User: The target is a DUF1876 domain-containing protein from Actinomycetes: MDGKNWSVDISIDEHDTQTRSTARLHTVESTIVGVGLARRNPVDRNVPSIGDELATARALADLAHQLIDSTVGDIEAVTHARAHLTQ
The starting design is a 71-residue minibinder: MSVREEAIEILKGKDGAEEVADDMAVYAEYSSERSRYIRLVKEQLLDYKYSLDSDPKLQEAAEVVFEGAQQ

Computed backbone of the complex, before any changes:
Amino acid sequence: MDGKNWSVDISIDEHDTQTRSTARLHTVESTIVGVGLARRNPVDRNVPSIGDELATARALADLAHQLIDSTVGDIEAVTHARAHLTQ
Amino acid sequence: MSVREEAIEILKGKDGAEEVADDMAVYAEYSSERSRYIRLVKEQLLDYKYSLDSDPKLQEAAEVVFEGAQQ
């Protein structure tokens, strides 16, 4: 039995001095975009995956914060139904 | 003077001033909500070992870039 499916698309742009990652979460109702940057300092130039991973981790964290903020707003709007999720 | 150049001038003397200003510009492009923008910048500045909360110049530059992006 298949449950609800959401998907996340990760796009990574590597430039000479920085890596930019965007995470697009596709729900049935919306698309939410998280973004993260990682600088490529001279010491790290020979290990490109460090920048990819850090920028992507930041993009996913930004996405997660936005989801949590959306949930808090929804719960406050329905204050009479449920109270006091851990914030 | 452009918003970028203004931010760089505010941060003059700091290591990575140009890079910091460019990072702020990217985050301002993606977020019109001040609280999200500030969170993103605050975390990014840790790469430079900077603290947004304790540095008025960083705060000023971040605001200049954010306000410039809203135009």
Where do they meet?

Advisor: Binder helix 2 lies across the target's strands, around R20, V35, L37 and R39. Binder helix 3 also reaches the target's helical residues R58, D62, H65 and Q66. All structures and binding effects here are computed, and none has been tested experimentally.

User: Do V26->F, Y30->F and S54->K strengthen binding to the target?

Advisor: Yes, predicted binding strengthens. In helix 2, the larger F26 keeps target R20 and L37 and adds V35, while F30 keeps target V35 but loses T22. Binder E43 now rests against target R58, and loop residue K54 has no lasting contact. Fuller hydrophobic coverage may help, though no mutation is isolated. This variant becomes the reference.

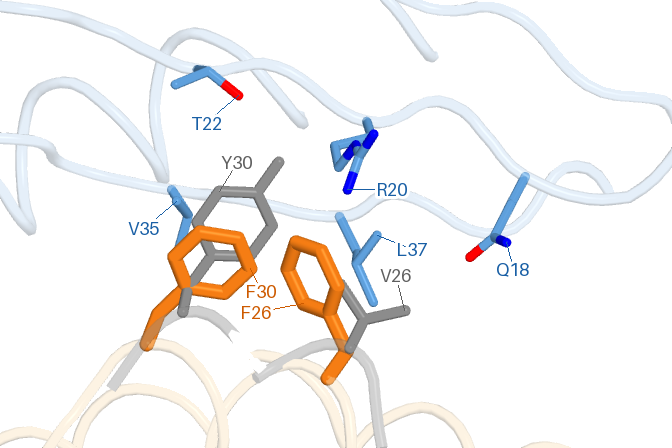
V26->F and Y30->F near target R20, T22, V35 and L37, with old side chains gray, new ones orange and target residues blue. These views use one predicted model apiece and draw its polar contacts as dashes; the discussion ignores those that don't recur across predictions.

User: Do F26->V, Y30 restored by F30->Y, and L46->A strengthen the binder's hold?

Advisor: No, modeled binding stays roughly where it was. Positions 26 and 30 recover their original contacts, binder E43 loses its packing and salt bridge with target R58, and position 46 stays off the interface. The phenylalanines therefore may not explain the earlier gain. The reference stands.

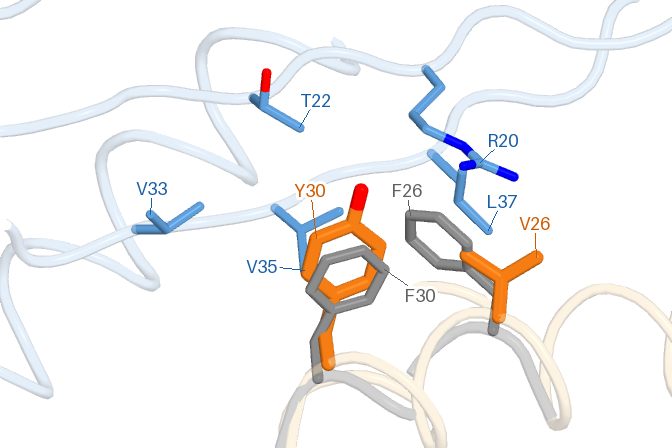
F26->V and F30->Y beside target R20, T22, V35 and L37.

User: Would A17->I and Y27->F make the binder better?

Advisor: Probably not; the prediction looks far worse. Without its hydroxyl, F27 still touches target V35 and L37 but loses G36 and the hydrogen bond to the L37 backbone. That bond plausibly anchors helix 2, although I17, away from the target, could also disturb the fold.

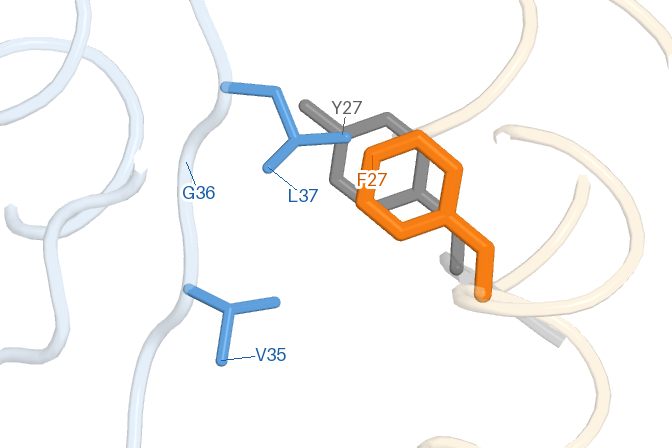
Y27->F with target V35, G36 and L37.

User: Are D23->M, Y27->D and E43->D tolerated without loss of affinity?

Advisor: No, predicted affinity falls sharply, and no reliable bound arrangement emerges. Methionine cannot keep D23's salt bridge to target R39, aspartate at 27 puts a charge where a ring covered target V35 and L37, and D43 has less reach toward target R58. Any of these could contribute.

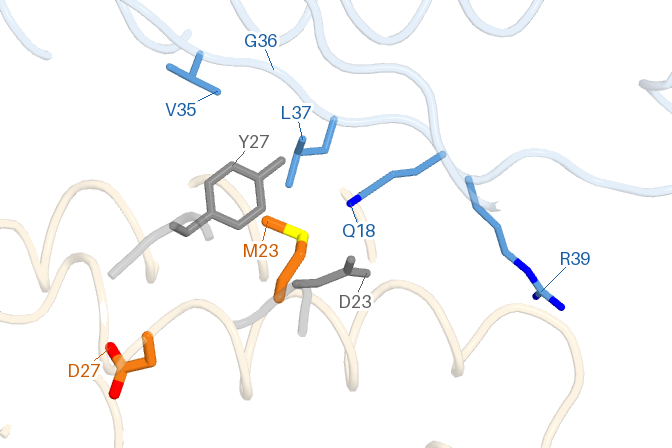
D23->M and Y27->D near target V35, L37 and R39.

User: Do D23->K, F30->H and R39->Y strengthen binding?

Advisor: No, computed binding gets much weaker, and the binder's placement is uncertain. Lysine at 23 would probably repel target R39. Histidine offers a more polar partner for target V35, and tyrosine replaces the binder arginine that leans on target H65.

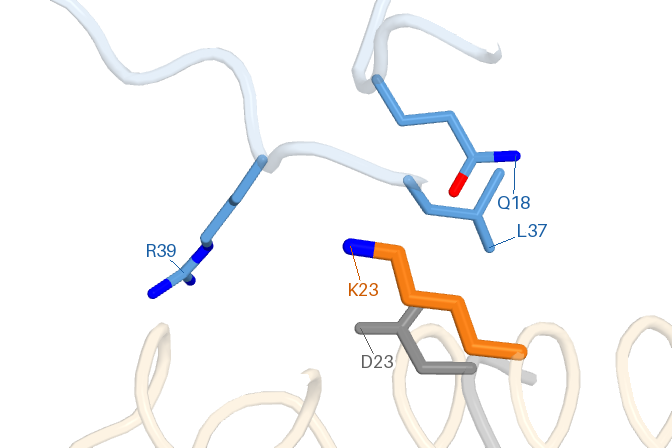
D23->K beside target Q18, L37 and R39.

User: Do E19->L, D23->A and R36->F tighten the hold on the target?

Advisor: No, the predicted hold is far weaker, with no dependable docking. In the reference, binder R36 on helix 3 bonds to the target's V33 backbone and pairs with D62, and phenylalanine can do neither. Removing both acids near target R39 may compound the loss.

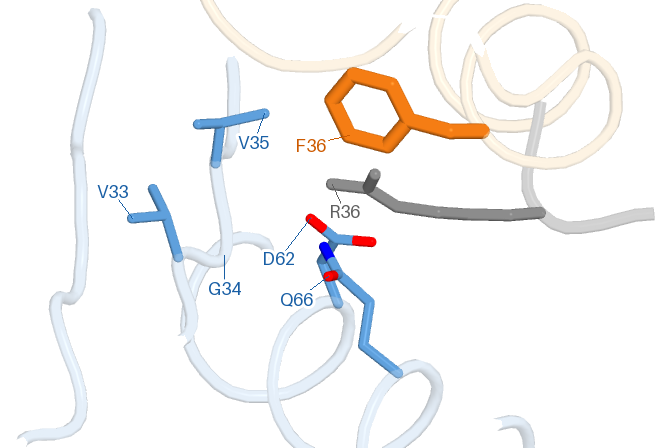
R36->F near target V33, D62 and Q66.

User: Would E19->R, E43->L and Y48->F improve the binder?

Advisor: Probably not; it looks far worse, and the modeled complex is unreliable. R19 brings positive charge toward target R39, F48 lacks the hydroxyl for bonding to that arginine, and L43 cannot pair with target R58. Poorer polar matching is a likely cause.

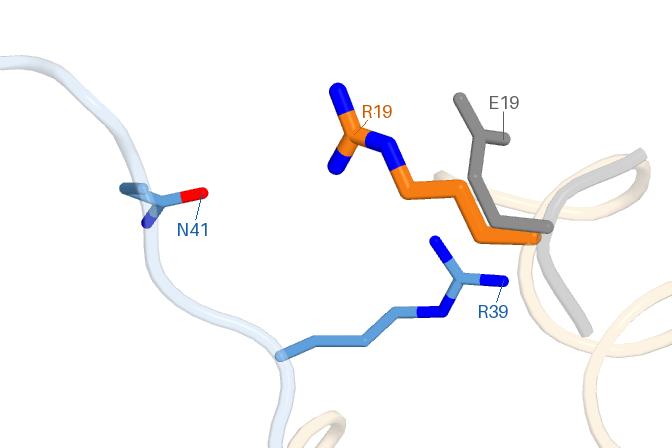
E19->R with target R39 and N41.

User: Can the binder take F30->D, R36->V and L40->I without losing affinity?

Advisor: No, expected affinity drops steeply, leaving no trustworthy geometry. Aspartate seems ill suited to hydrophobic target V35, and valine cannot supply R36's polar bonds. Isoleucine also reshapes the side chain lying against target D62.

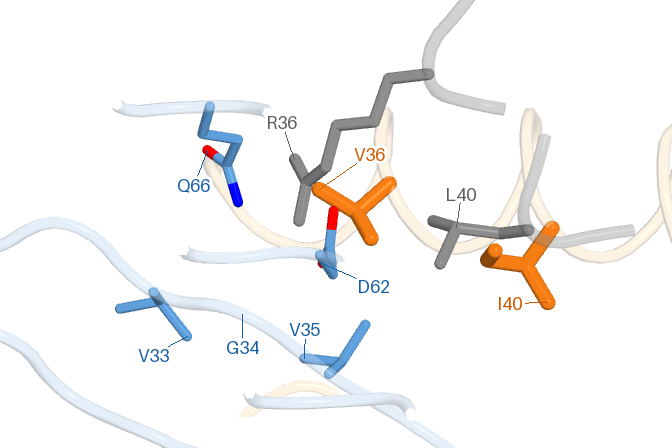
R36->V and L40->I laid onto the reference pose, near target V33, V35 and D62.

User: Do D23->N, F26->L and R36->K make binding stronger?

Advisor: No, predicted binding gets much weaker. N23 bonds to target Q18 but loses the R39 salt bridge, and L26 loses target V35. K36 retains only target Q66, suggesting that charge alone cannot replace arginine's branched hydrogen-bonding group. New salt bridges from binder D15 and E19 to target R39 apparently fail to compensate.

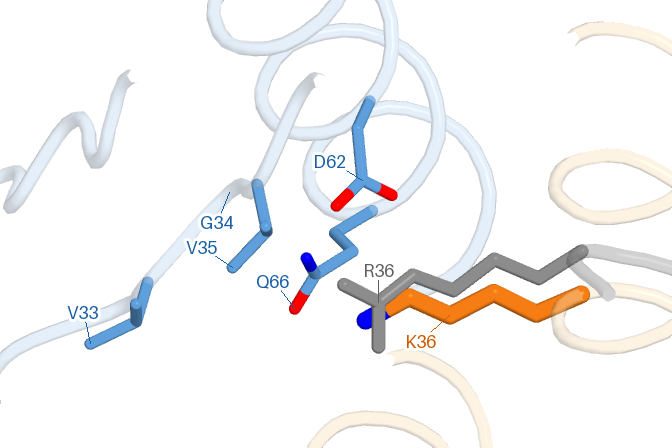
R36->K beside target V33, D62 and Q66.

User: Do S31->A and L52->F strengthen how the binder holds on?

Advisor: Yes, modeled binding strengthens. Both are loop positions with no steady target contact before or after, so the contacts do not explain the gain. This variant becomes the reference.

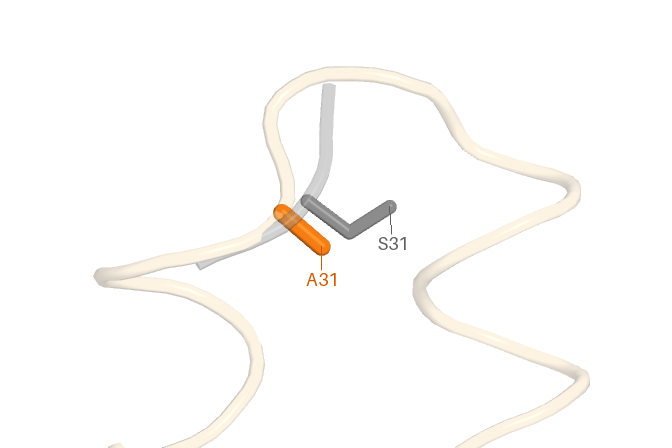
S31->A, with no target residue close enough to draw.

User: Would E19->D, Y27->V and D47->W make a better binder?

Advisor: Probably not; the prediction is far worse and cannot place the binder with confidence. Valine lacks Y27's hydroxyl for the target's L37 backbone. Tryptophan replaces an acid that links the target's R39 backbone and R58, while D19 shortens a side chain touching target R39. Each loss may matter.

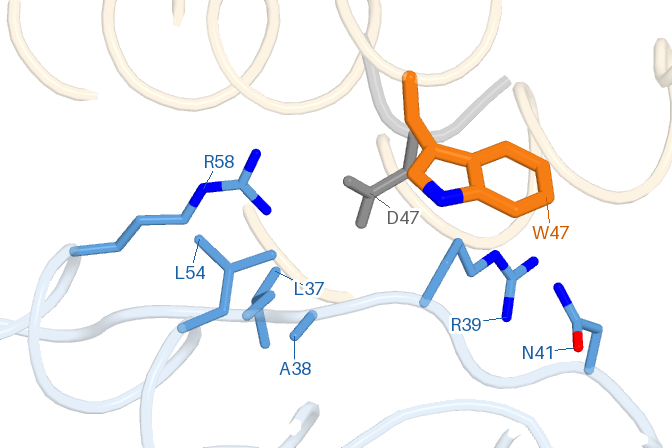
D47->W among target L37, R39, L54 and R58.

User: Are F30->I, R36->K and R39->I tolerated with affinity intact?

Advisor: No, much of the computed affinity is lost, and the binding mode is unresolved. The isoleucines replace the partners of target V35 and H65. Lysine at 36 again accompanies a large loss, which hints at a need for arginine without proving it.

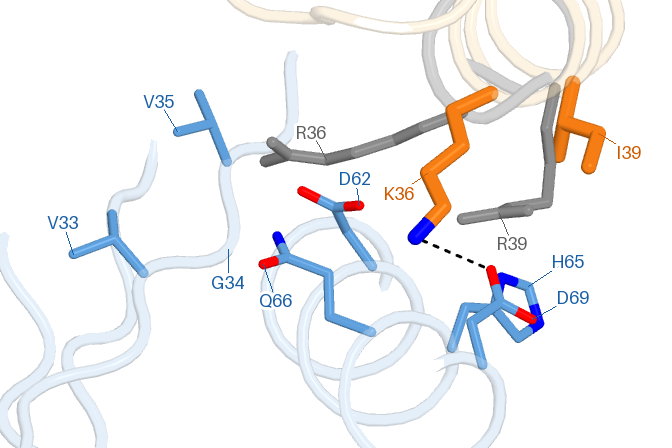
R36->K and binder R39->I near target V33, D62, H65 and Q66.

User: Do F26->I, E43->D and V64->I strengthen binding?

Advisor: No, predicted binding gets weaker. I26 keeps target L37 but loses R20 and V35. D43 preserves the salt bridge and backbone hydrogen bond to target R58 but no longer nestles against it. Position 64 in helix 4 is off the interface, so thinner packing is a reasonable explanation.

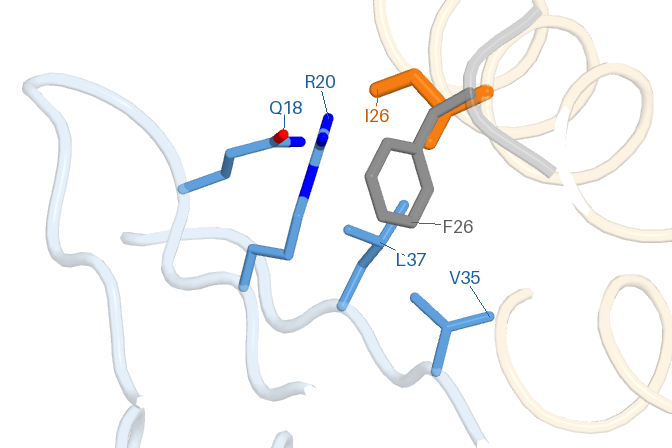
F26->I with target R20, V35 and L37.

User: Do E6->R, M24->F and E33->S give a firmer hold?

Advisor: Yes, the hold is predicted to strengthen. These positions, in helix 1, helix 2 and a loop, make no persistent target contact in either form. An effect on the binder's own fold or charge is possible, but the contacts give no reason. This variant becomes the reference.

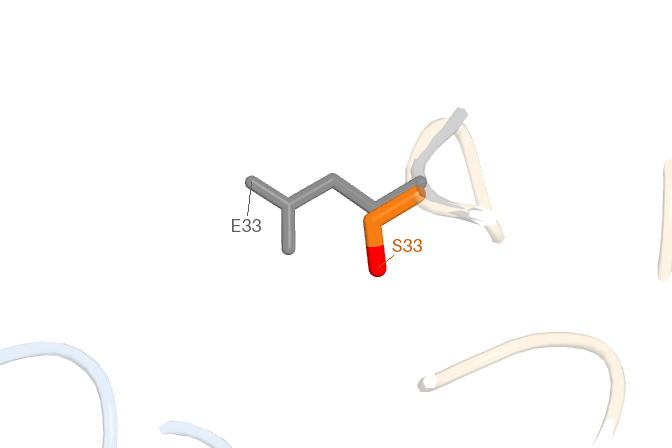
E33->S, with no target residue within drawing range.

User: Would F26->V, E43->S and Q44->L make the binder better?

Advisor: Probably not; it looks far worse in the prediction. V26 touches only target L37, and S43 hydrogen-bonds to target R58 without the salt bridge or packing. L44 meets target L37 as glutamine does. Since an earlier variant tolerates V26, suspicion falls more on helix 3 or the combination.

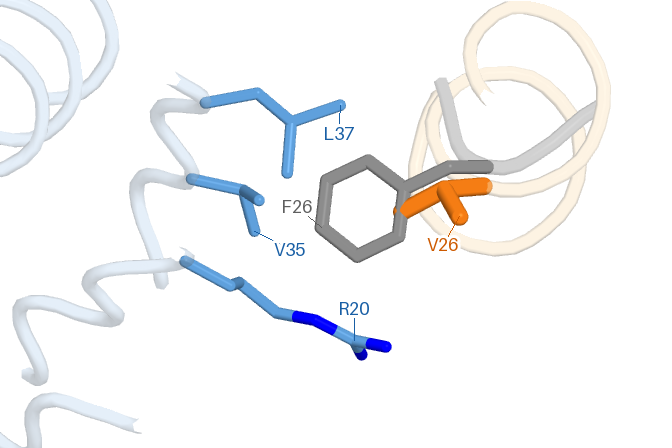
F26->V beside target R20, V35 and L37.

User: Does affinity survive R36->F, E43->Q and Q44->V?

Advisor: No, predicted affinity drops greatly, and no convincing complex forms. Helix 3 loses the charges that pair with target D62 and R58. Valine, at a position touching target L37, may also destabilize that helix.

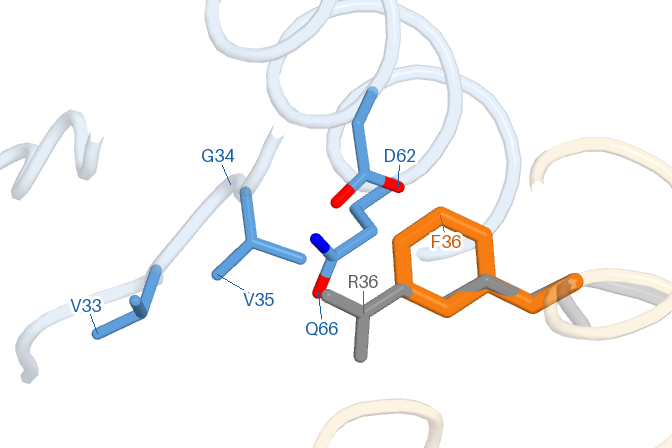
R36->F superimposed on the reference pose, with target V33, D62 and Q66.

User: Do E19->F, D47->L and Y48->W strengthen binding to the target?

Advisor: No, modeled binding gets far weaker, with the binder's position in doubt. All three original residues hydrogen-bond with target R39, E19 through its backbone, and D47 also pairs with target R58. Larger, greasier side chains probably fit this polar patch poorly.

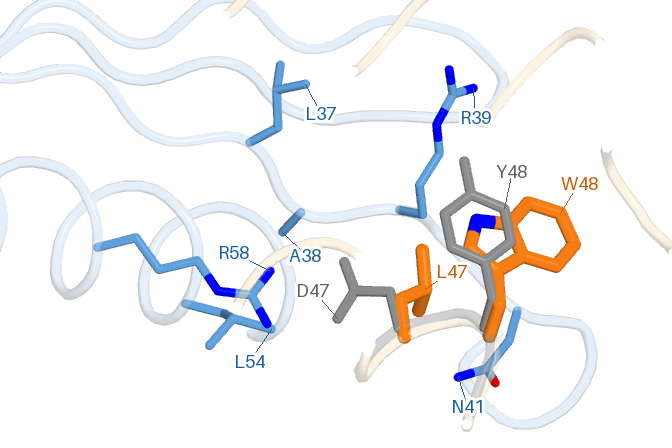
D47->L and Y48->W laid onto the reference pose, near target L37, R39 and R58.

User: Do L40->G, E43->G and Y48->F strengthen the binder's grip?

Advisor: No, the predicted grip weakens. G40 loses target D62, G43 keeps only its backbone bond to target R58, and F48 touches target R39 without a hydrogen bond. Binder F26 gains target G36, which seemingly cannot offset these losses, and the glycines may loosen helix 3.

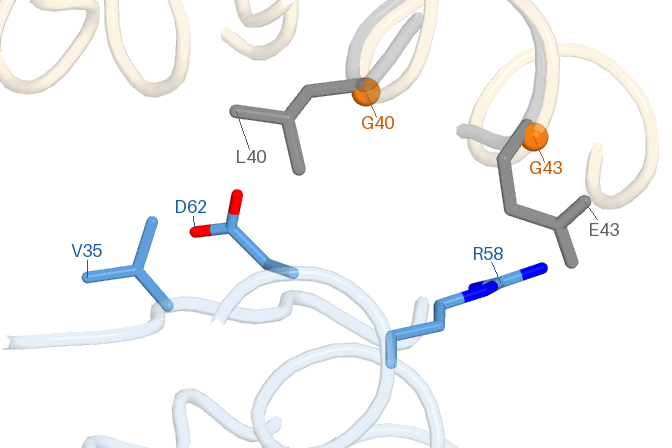
E43->G and L40->G near target V35, R58 and D62.

User: Which design comes out best overall?

Advisor: The last reference, carrying V26->F, Y30->F, S54->K, S31->A, L52->F, E6->R, M24->F and E33->S, is predicted to be far better than the start, with a confidently modeled interface.
Its sequence is: MSVRERAIEILKGKDGAEEVADDFAFYAEFASSRSRYIRLVKEQLLDYKYSFDKDPKLQEAAEVVFEGAQQ

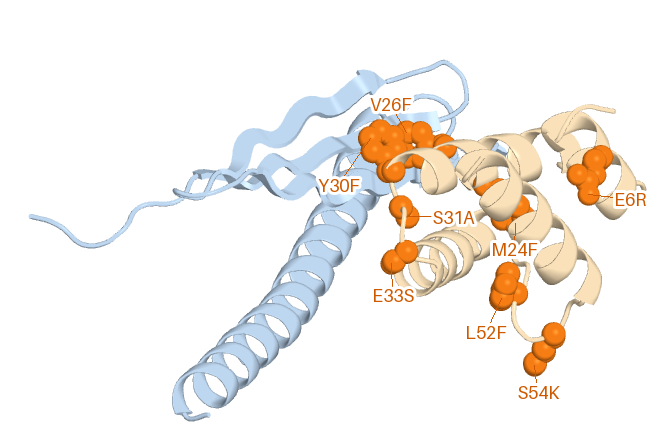
The final complex, with the target pale blue, the binder pale orange and side chains that differ from the start as orange spheres.

User: What does this target want from a binder?

Advisor: The predictions favor hydrophobic cover for target V35 and L37, framed by polar bonds. On binder helix 2, that means tyrosine at 27 for the target's L37 backbone, phenylalanine or tyrosine at 30, and phenylalanine at 26, where valine can also serve. They favor arginine at 36 for target V33 and D62, and binder E19, D23, E43, D47 and Y48 around target R39 and R58. Binder R39, L40 and Q44 add packing.

Variants that remove those acids or the hydroxyls at 27 and 48, replace R36, or put charge against target V35 fare worse. Every predicted gain keeps the polar anchors and includes mutations outside the interface. Because mutations come in groups, each single-position preference remains an inference.